The starting design was a nanobody that set its CDR2 loop against a strand and neighboring loops of a bacterial polymerase beta nucleotidyltransferase domain-containing protein, with CDR3 and part of the framework alongside.

Target (possibly a single domain of the protein): MNNAEFGLGEAVIRSVLEVFSAHPEVDEVILYGSRAKGNYKEGSDIDLTMKGKDLNFSLLSTINQQLYDLPIPYTVDLSILSNISNANLVEHIHRVGKVFYSKEAYAKR

Starting nanobody, numbered sequentially rather than by an antibody scheme: QVQLQESGGGLVQAGGSLRLSCAVSGITVSSATVYWYRQAPGKQRELVAIIYRRGFTEYADSAKGRFTISRDNTKNTVYLQMDNLKPEDTAVYYCNAKHNGRQYWGQGTQVTVSS

Modelled complex:
Amino acid sequence: MNNAEFGLGEAVIRSVLEVFSAHPEVDEVILYGSRAKGNYKEGSDIDLTMKGKDLNFSLLSTINQQLYDLPIPYTVDLSILSNISNANLVEHIHRVGKVFYSKEAYAKR
Amino acid sequence: QVQLQESGGGLVQAGGSLRLSCAVSGITVSSATVYWYRQAPGKQRELVAIIYRRGFTEYADSAKGRFTISRDNTKNTVYLQMDNLKPEDTAVYYCNAKHNGRQYWGQGTQVTVSS
Repeated sequence: MNNAEFGLGEAVIRSVLEVFSAHPEVDEVILYGSRAKGNYKEGSDIDLTMKGKDLNFSLLSTINQQLYDLPIPYTVDLSILSNISNANLVEHIHRVGKVFYSKEAYAKR
Repeated sequence: QVQLQESGGGLVQAGGSLRLSCAVSGITVSSATVYWYRQAPGKQRELVAIIYRRGFTEYADSAKGRFTISRDNTKNTVYLQMDNLKPEDTAVYYCNAKHNGRQYWGQGTQVTVSS
């Protein structure tokens, strides 16, 4: 299905997944916010948060630049889940978040 | 058009404080994720702090506990409060905003910390 997931086209999703797949420190990426809830607007940002044991701010900065360099018409807001101190946001992510990338699942493709 | 202008830099003695401002025009500041970078002479530019559209923040290890990024939506401005400054904090500080798939940079403000 070409664009059923999160209001994003298959090519956009594939491009973003490929960025994460290049970084073995990233175990999972969770999509949250309006695209996870299904109430996004045209052009809504892509809210992503990373899970992994060895994630750090330097890696976050590198991945952010790689995502920015993609030829996609969206802004990706990328964070590290374990660094989020806002309890309401963490609860939101746990309740409505969808697995966007899994290192294990991606490797089996 | 979208413009970012930094201010608040200057010369300060070690242990002192400065508050940097990033005045944003052309977009509503709460619609963008805003970053503070710094670049010392002869060094690569490094990310120091982030304030996300949703209002939460993230910091480099070198900034944690000393720097605070914040946003005032009524003034359309992002701040970087820098406390307990050290000579290694000497750099040009830049704000950067990402909005609708584009990014925007300010011109930078010089911070010099003397020992």

All structures and effects on binding described here were predicted computationally, and none was measured.

In CDR2, Arg53 and Arg54 faced an acidic patch formed by the target's Asp45, Asp47 and Asp77. Tyr52 hydrogen-bonded to the backbone of target Leu78, and Phe56 lay against target Ser79, Ile84 and Leu89. The nanobody's Leu47, Ile50, Glu58 and Ala60 gathered around target Phe57, while CDR3 reached target Tyr68 and Thr75. Each round was compared with the parent sequence, meaning the best design up to that point.

The first round, R53H/F56W, sharply decreased predicted affinity. Arg53 had formed salt bridges with the target's acidic patch and Phe56 had covered target Ile84 and Leu89, but the variant could not be placed reliably. Histidine is shorter than arginine and mostly neutral, and tryptophan is bulkier than phenylalanine, so either could have been responsible.

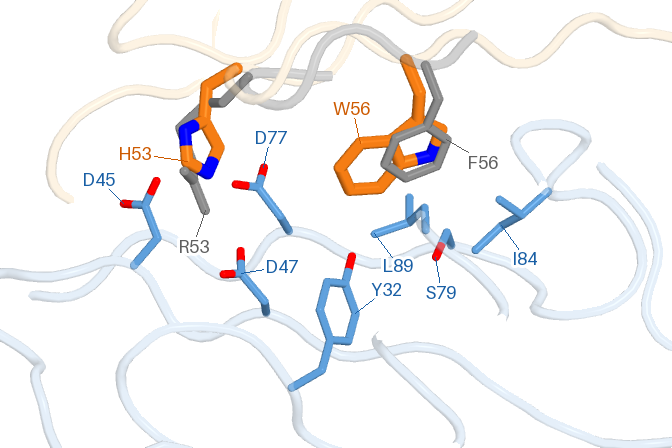
R53H/F56W near target Asp45, Asp47, Asp77, Ile84 and Leu89, with old side chains gray, new ones orange and target residues blue. Throughout, dashed lines are the polar contacts of just the one model drawn; the discussion ignores those that don't recur across predictions.

G101L, in CDR3, was disfavored by the calculation. Leucine gained contact with target Pro73 and Tyr74, and nanobody Lys98 and Gln103 made new contacts with target Tyr68. However, the backbone hydrogen bonds from nanobody positions 100 and 101 to target Thr75 disappeared, which may have outweighed those gains.

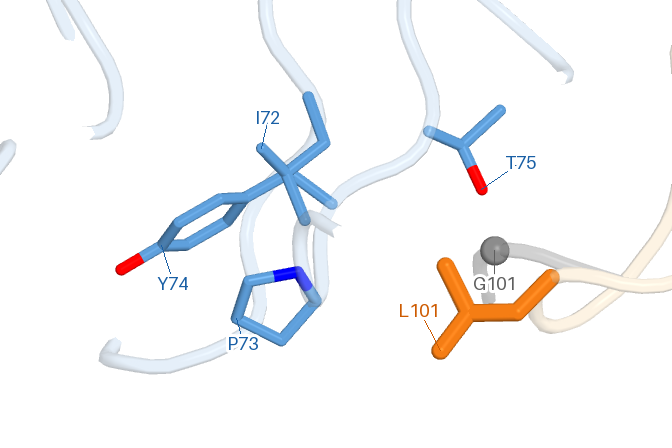
G101L beside target Pro73, Tyr74 and Thr75.

R53K was expected to enhance affinity and entered the parent sequence. Lysine kept arginine's salt bridges to target Asp45, Asp47 and Asp77. Elsewhere, nanobody Lys98 settled against target Thr75, and Glu58 lost its packing with target Asn83. Retaining the positive charge suited the acidic patch, though the contacts did not show why lysine was preferred.

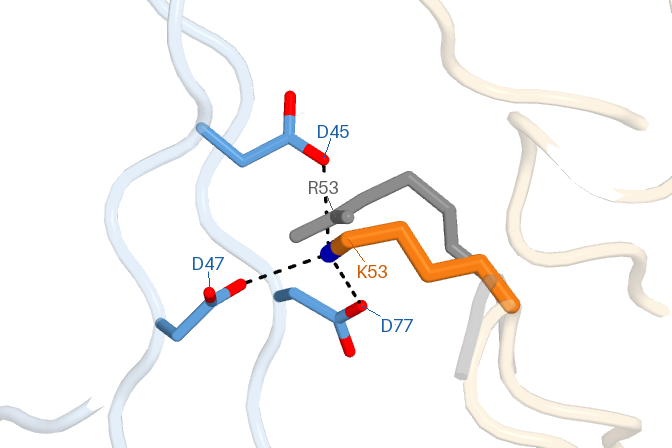
R53K among target Asp45, Asp47 and Asp77.

Predicted affinity fell steeply with T33N/Y52V, and no dependable binding mode emerged. Thr33 in CDR1 had hydrogen-bonded to target Asp77, while Tyr52 had lain along target Leu78 and Ser79. Valine lacks tyrosine's reach and asparagine positions its polar group differently from threonine, but their effects could not be separated.

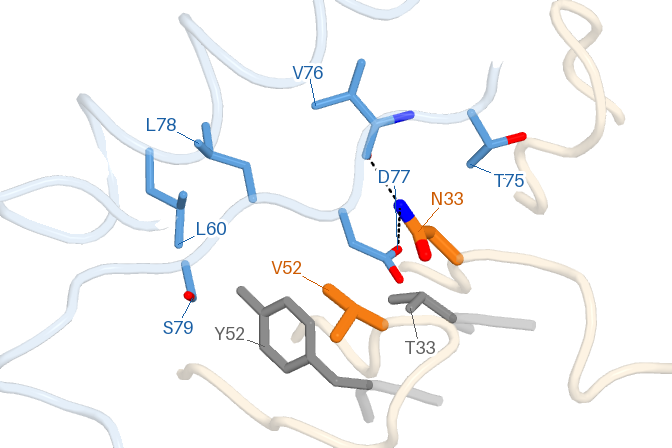
T33N/Y52V near target Asp77, Leu78 and Ser79.

G101F was strongly disfavored by the calculation and left the docking uncertain. Gly101 had bonded through its backbone to target Thr75. A rigid aromatic side chain may have been hard to accommodate while preserving that close approach.

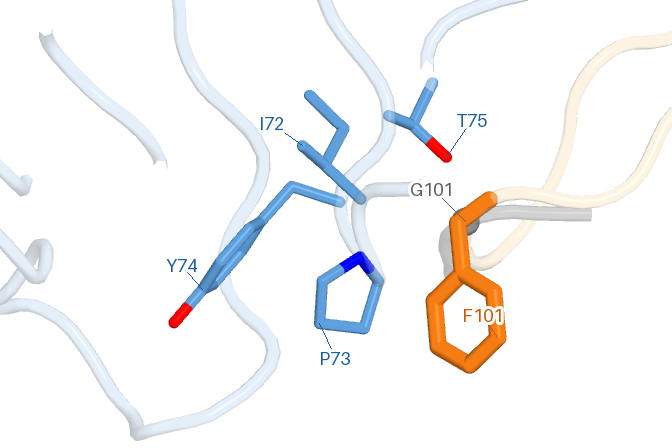
G101F beside target Pro73, Tyr74 and Thr75.

For F56V, the expectation was a large reduction in affinity, with no well-defined complex. Valine is hydrophobic, but it was probably too short to replace the ring's contact with target Ser79, Ile84 and Leu89.

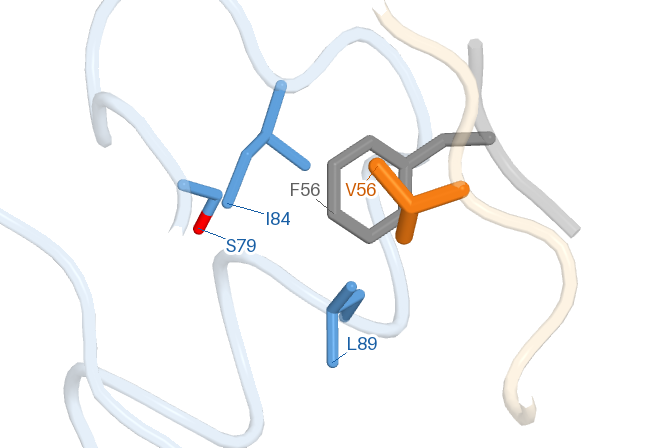
F56V facing target Ser79, Ile84 and Leu89.

E58Q increased predicted affinity and was carried forward with R53K. Glutamate had touched target Phe57 and hydrogen-bonded to Asn83. Glutamine lay against target Phe57, Ser79 and Asn83 and bonded instead to the backbone of Ile80. A neutral amide can donate as well as accept hydrogen bonds and is easier to bury, which plausibly helped. Nanobody Leu47 also reached target Leu60. The gain came even though Lys53 lost its salt bridges to target Asp47 and Asp77, and Lys98 its packing on target Thr75.

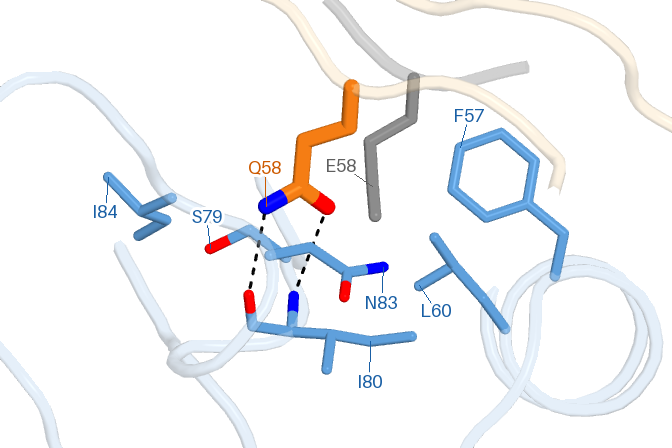
E58Q among target Phe57, Ser79, Ile80 and Asn83.

Y52S/Q103N was expected to reduce affinity greatly and gave no trustworthy placement. Both replacements shortened a contacting side chain: Tyr52 had stretched along target Asp77 to Ser79, and Gln103 had rested on target Tyr68. Both variants lacking Tyr52 had fared badly, although neither isolated its role.

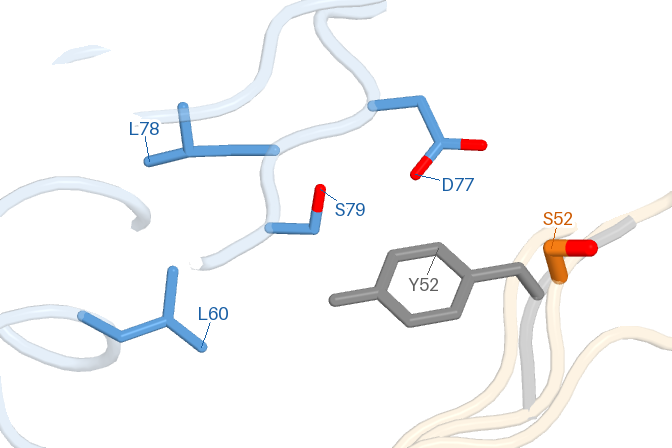
Y52S beside target Asp77, Leu78 and Ser79.

The calculation heavily disfavored F56A and could not settle on an orientation. A lone methyl group presumably left target Ile84 and Leu89 without the cover that phenylalanine had provided.

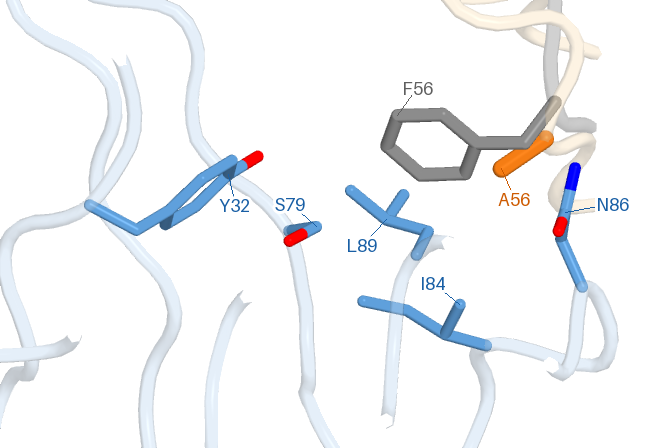
F56A facing target Ser79, Ile84 and Leu89.

K98L/G101L was favored by the calculation, and both replacements joined the parent sequence. Lys98 had only grazed target Asn64, Tyr68 and Thr75, whereas Leu98 packed against Tyr68 and Thr75. Leu101 met target Pro73 and Tyr74 and this time kept its backbone bond to Thr75, although nanobody Asn100 again lost its own. The leucines may have cooperated on this largely nonpolar surface. Still, K98L was never tried alone, and the parent had changed since the earlier G101L round, so the credit could not be assigned.

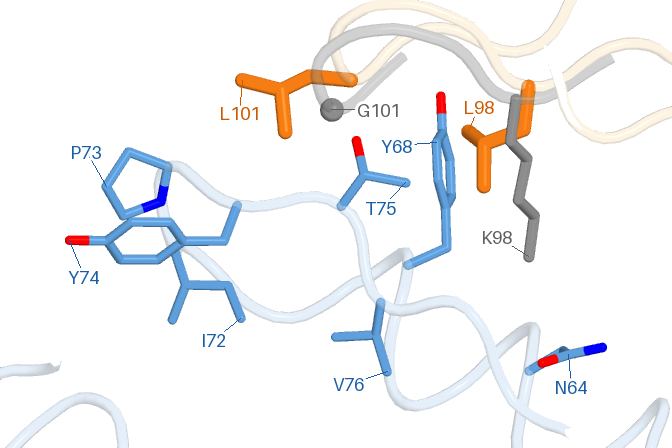
K98L/G101L against target Tyr68, Pro73, Tyr74 and Thr75.

With Y35G/F56W, predicted affinity dropped sharply and the arrangement of the complex became unclear. Tyr35 in CDR1 had only brushed target Asn64, but removing its side chain could have loosened the nanobody's own structure. Tryptophan might equally have disturbed the fit at target Ile84 and Leu89.

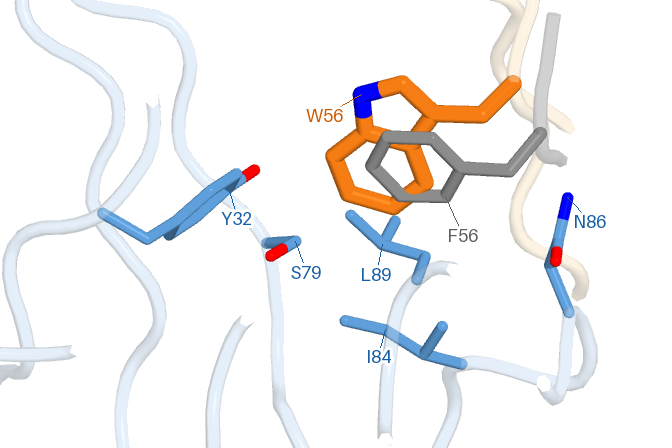
F56W, from the Y35G/F56W variant, near target Ser79, Ile84 and Leu89.

F56S brought a large decrease in predicted affinity, without a credible docked structure. Small, polar serine offered little to the hydrophobic side chains of target Ile84 and Leu89.

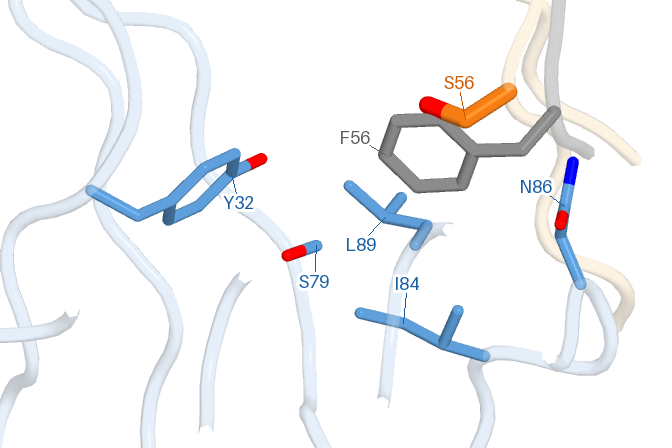
F56S facing target Ser79, Ile84 and Leu89.

T33D was expected to reduce affinity. Threonine had hydrogen-bonded to target Asp77, and aspartate put a negative charge beside that same carboxylate. Repulsion was the likely cause.

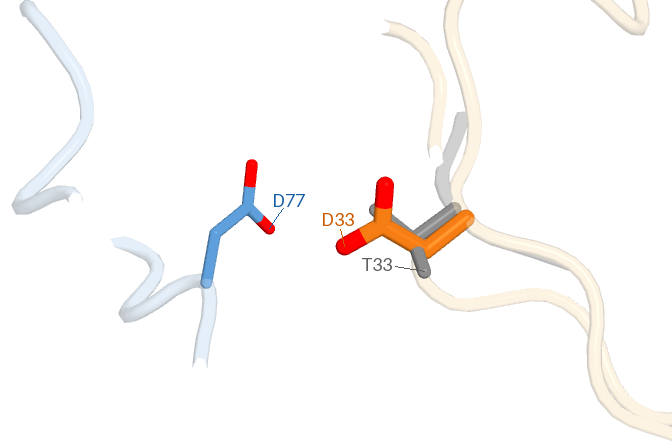
T33D next to target Asp77.

Predicted affinity also decreased with F56N. Of phenylalanine's target partners, asparagine retained only Leu89. The losses spread: Tyr52 left target Ser79, Arg54 left target Tyr32, and Leu101 lost its bond to target Thr75. This suggested that the ring helped seat the whole interface, though it did not explain why asparagine cost less than valine, alanine or serine.

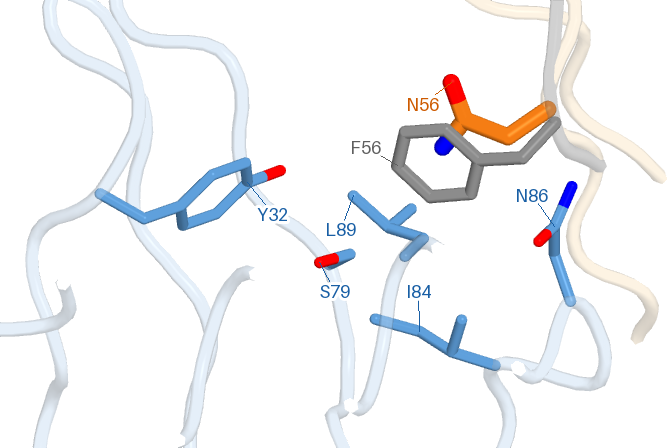
F56N near target Tyr32, Ser79, Ile84 and Leu89.

Y35F/F56W was strongly disfavored by the calculation. Phe35 stayed in marginal contact with target Asn64, Trp56 still covered target Ser79, Ile84 and Leu89, and Leu101 gained packing on target Thr75. Yet Arg54 lost both target Tyr32 and its salt bridge to Asp47, and Tyr52 lost target Ser79. The larger ring may have displaced its CDR2 neighbors, but tryptophan was never tested by itself.

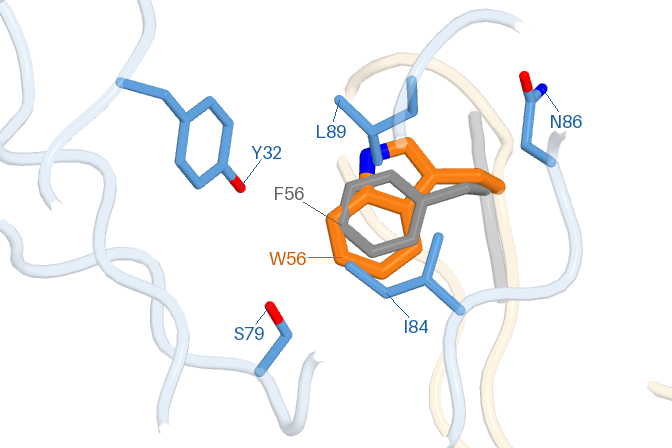
F56W, from the Y35F/F56W variant, near target Tyr32, Ser79, Ile84 and Leu89.

Q58W was expected to reduce affinity severely, and its placement was unreliable. Glutamine had fitted among target Phe57, Ser79 and Asn83. The indole was probably too large for that space and unable to reproduce the bond to the backbone of target Ile80.

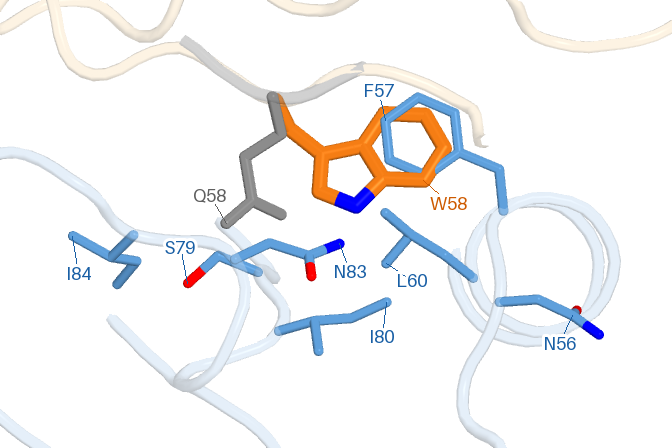
Q58W, laid onto the parent's pose, among target Phe57, Ser79, Ile80 and Asn83.

R54S lowered predicted affinity substantially and yielded no convincing complex. Arginine had both leaned on target Tyr32 and formed a salt bridge with Asp47. Serine had neither the length nor the charge to do the same.

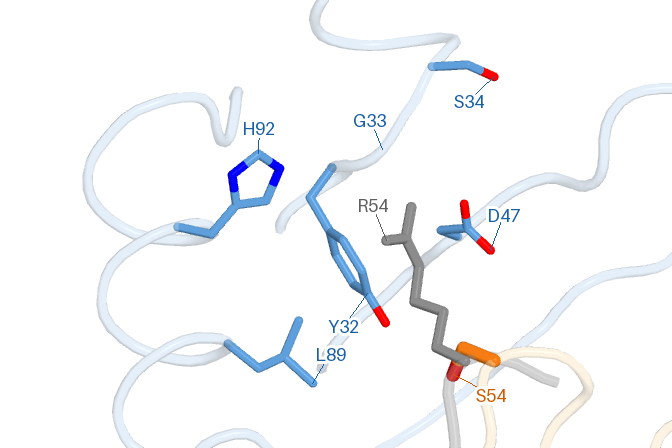
R54S near target Tyr32 and Asp47.

The calculation strongly disfavored F56S/L101M, leaving the binding mode unresolved. Phe56 had covered target Ile84 and Leu89, and Leu101 had rested on target Pro73 and Tyr74. Since F56S alone had already caused a large predicted loss, little could be learned about methionine.

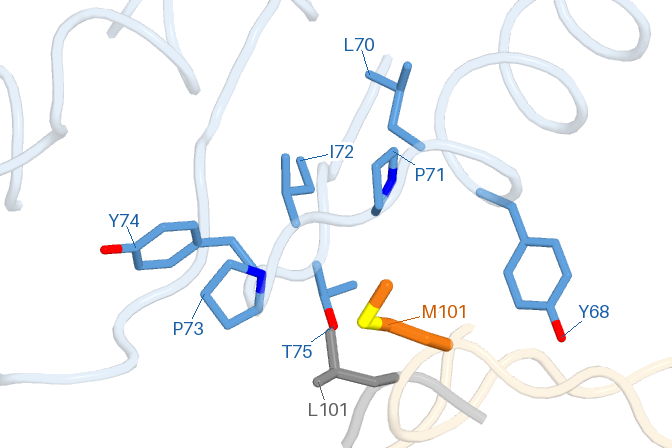
L101M, from the F56S/L101M variant, beside target Pro73, Tyr74 and Thr75.

The best design overall carried R53K/E58Q/K98L/G101L. It had a confidently modelled interface and was expected to bind much more strongly than the starting nanobody.

Its sequence: QVQLQESGGGLVQAGGSLRLSCAVSGITVSSATVYWYRQAPGKQRELVAIIYKRGFTQYADSAKGRFTISRDNTKNTVYLQMDNLKPEDTAVYYCNALHNLRQYWGQGTQVTVSS

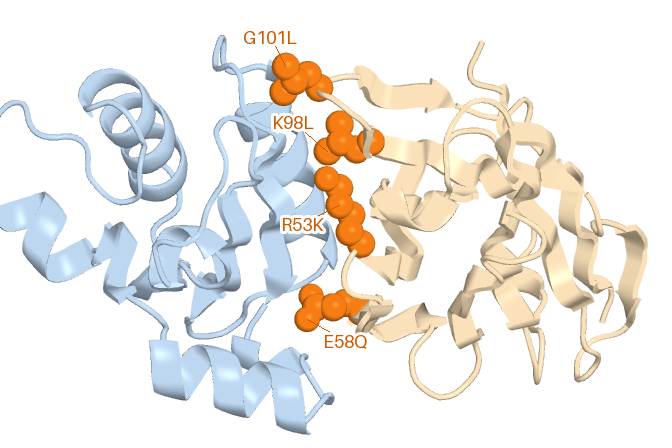
The final complex, with the target pale blue, the nanobody pale orange and side chains that differ from the start as orange spheres.

For this target, the predictions favored an interface centered on CDR2. Phenylalanine at nanobody position 56, against target Ile84 and Leu89, outperformed every smaller replacement, and every variant with tryptophan there was disfavored. The acidic patch was best met by lysine at 53 and arginine at 54, with threonine at 33 bonding to target Asp77. Tyrosine at 52 appeared worth keeping along the target strand, and neutral glutamine was preferred at 58, beside the framework's contacts with target Phe57. In CDR3, leucines at 98 and 101 were favored together, covering target Tyr68, Pro73 and Tyr74 with a backbone bond to Thr75 intact. The calculations argued against a negative charge at 33, a short neutral side chain at 54, bulky aromatics at 58 or 101, and added packing that came at the expense of backbone pairing with the target.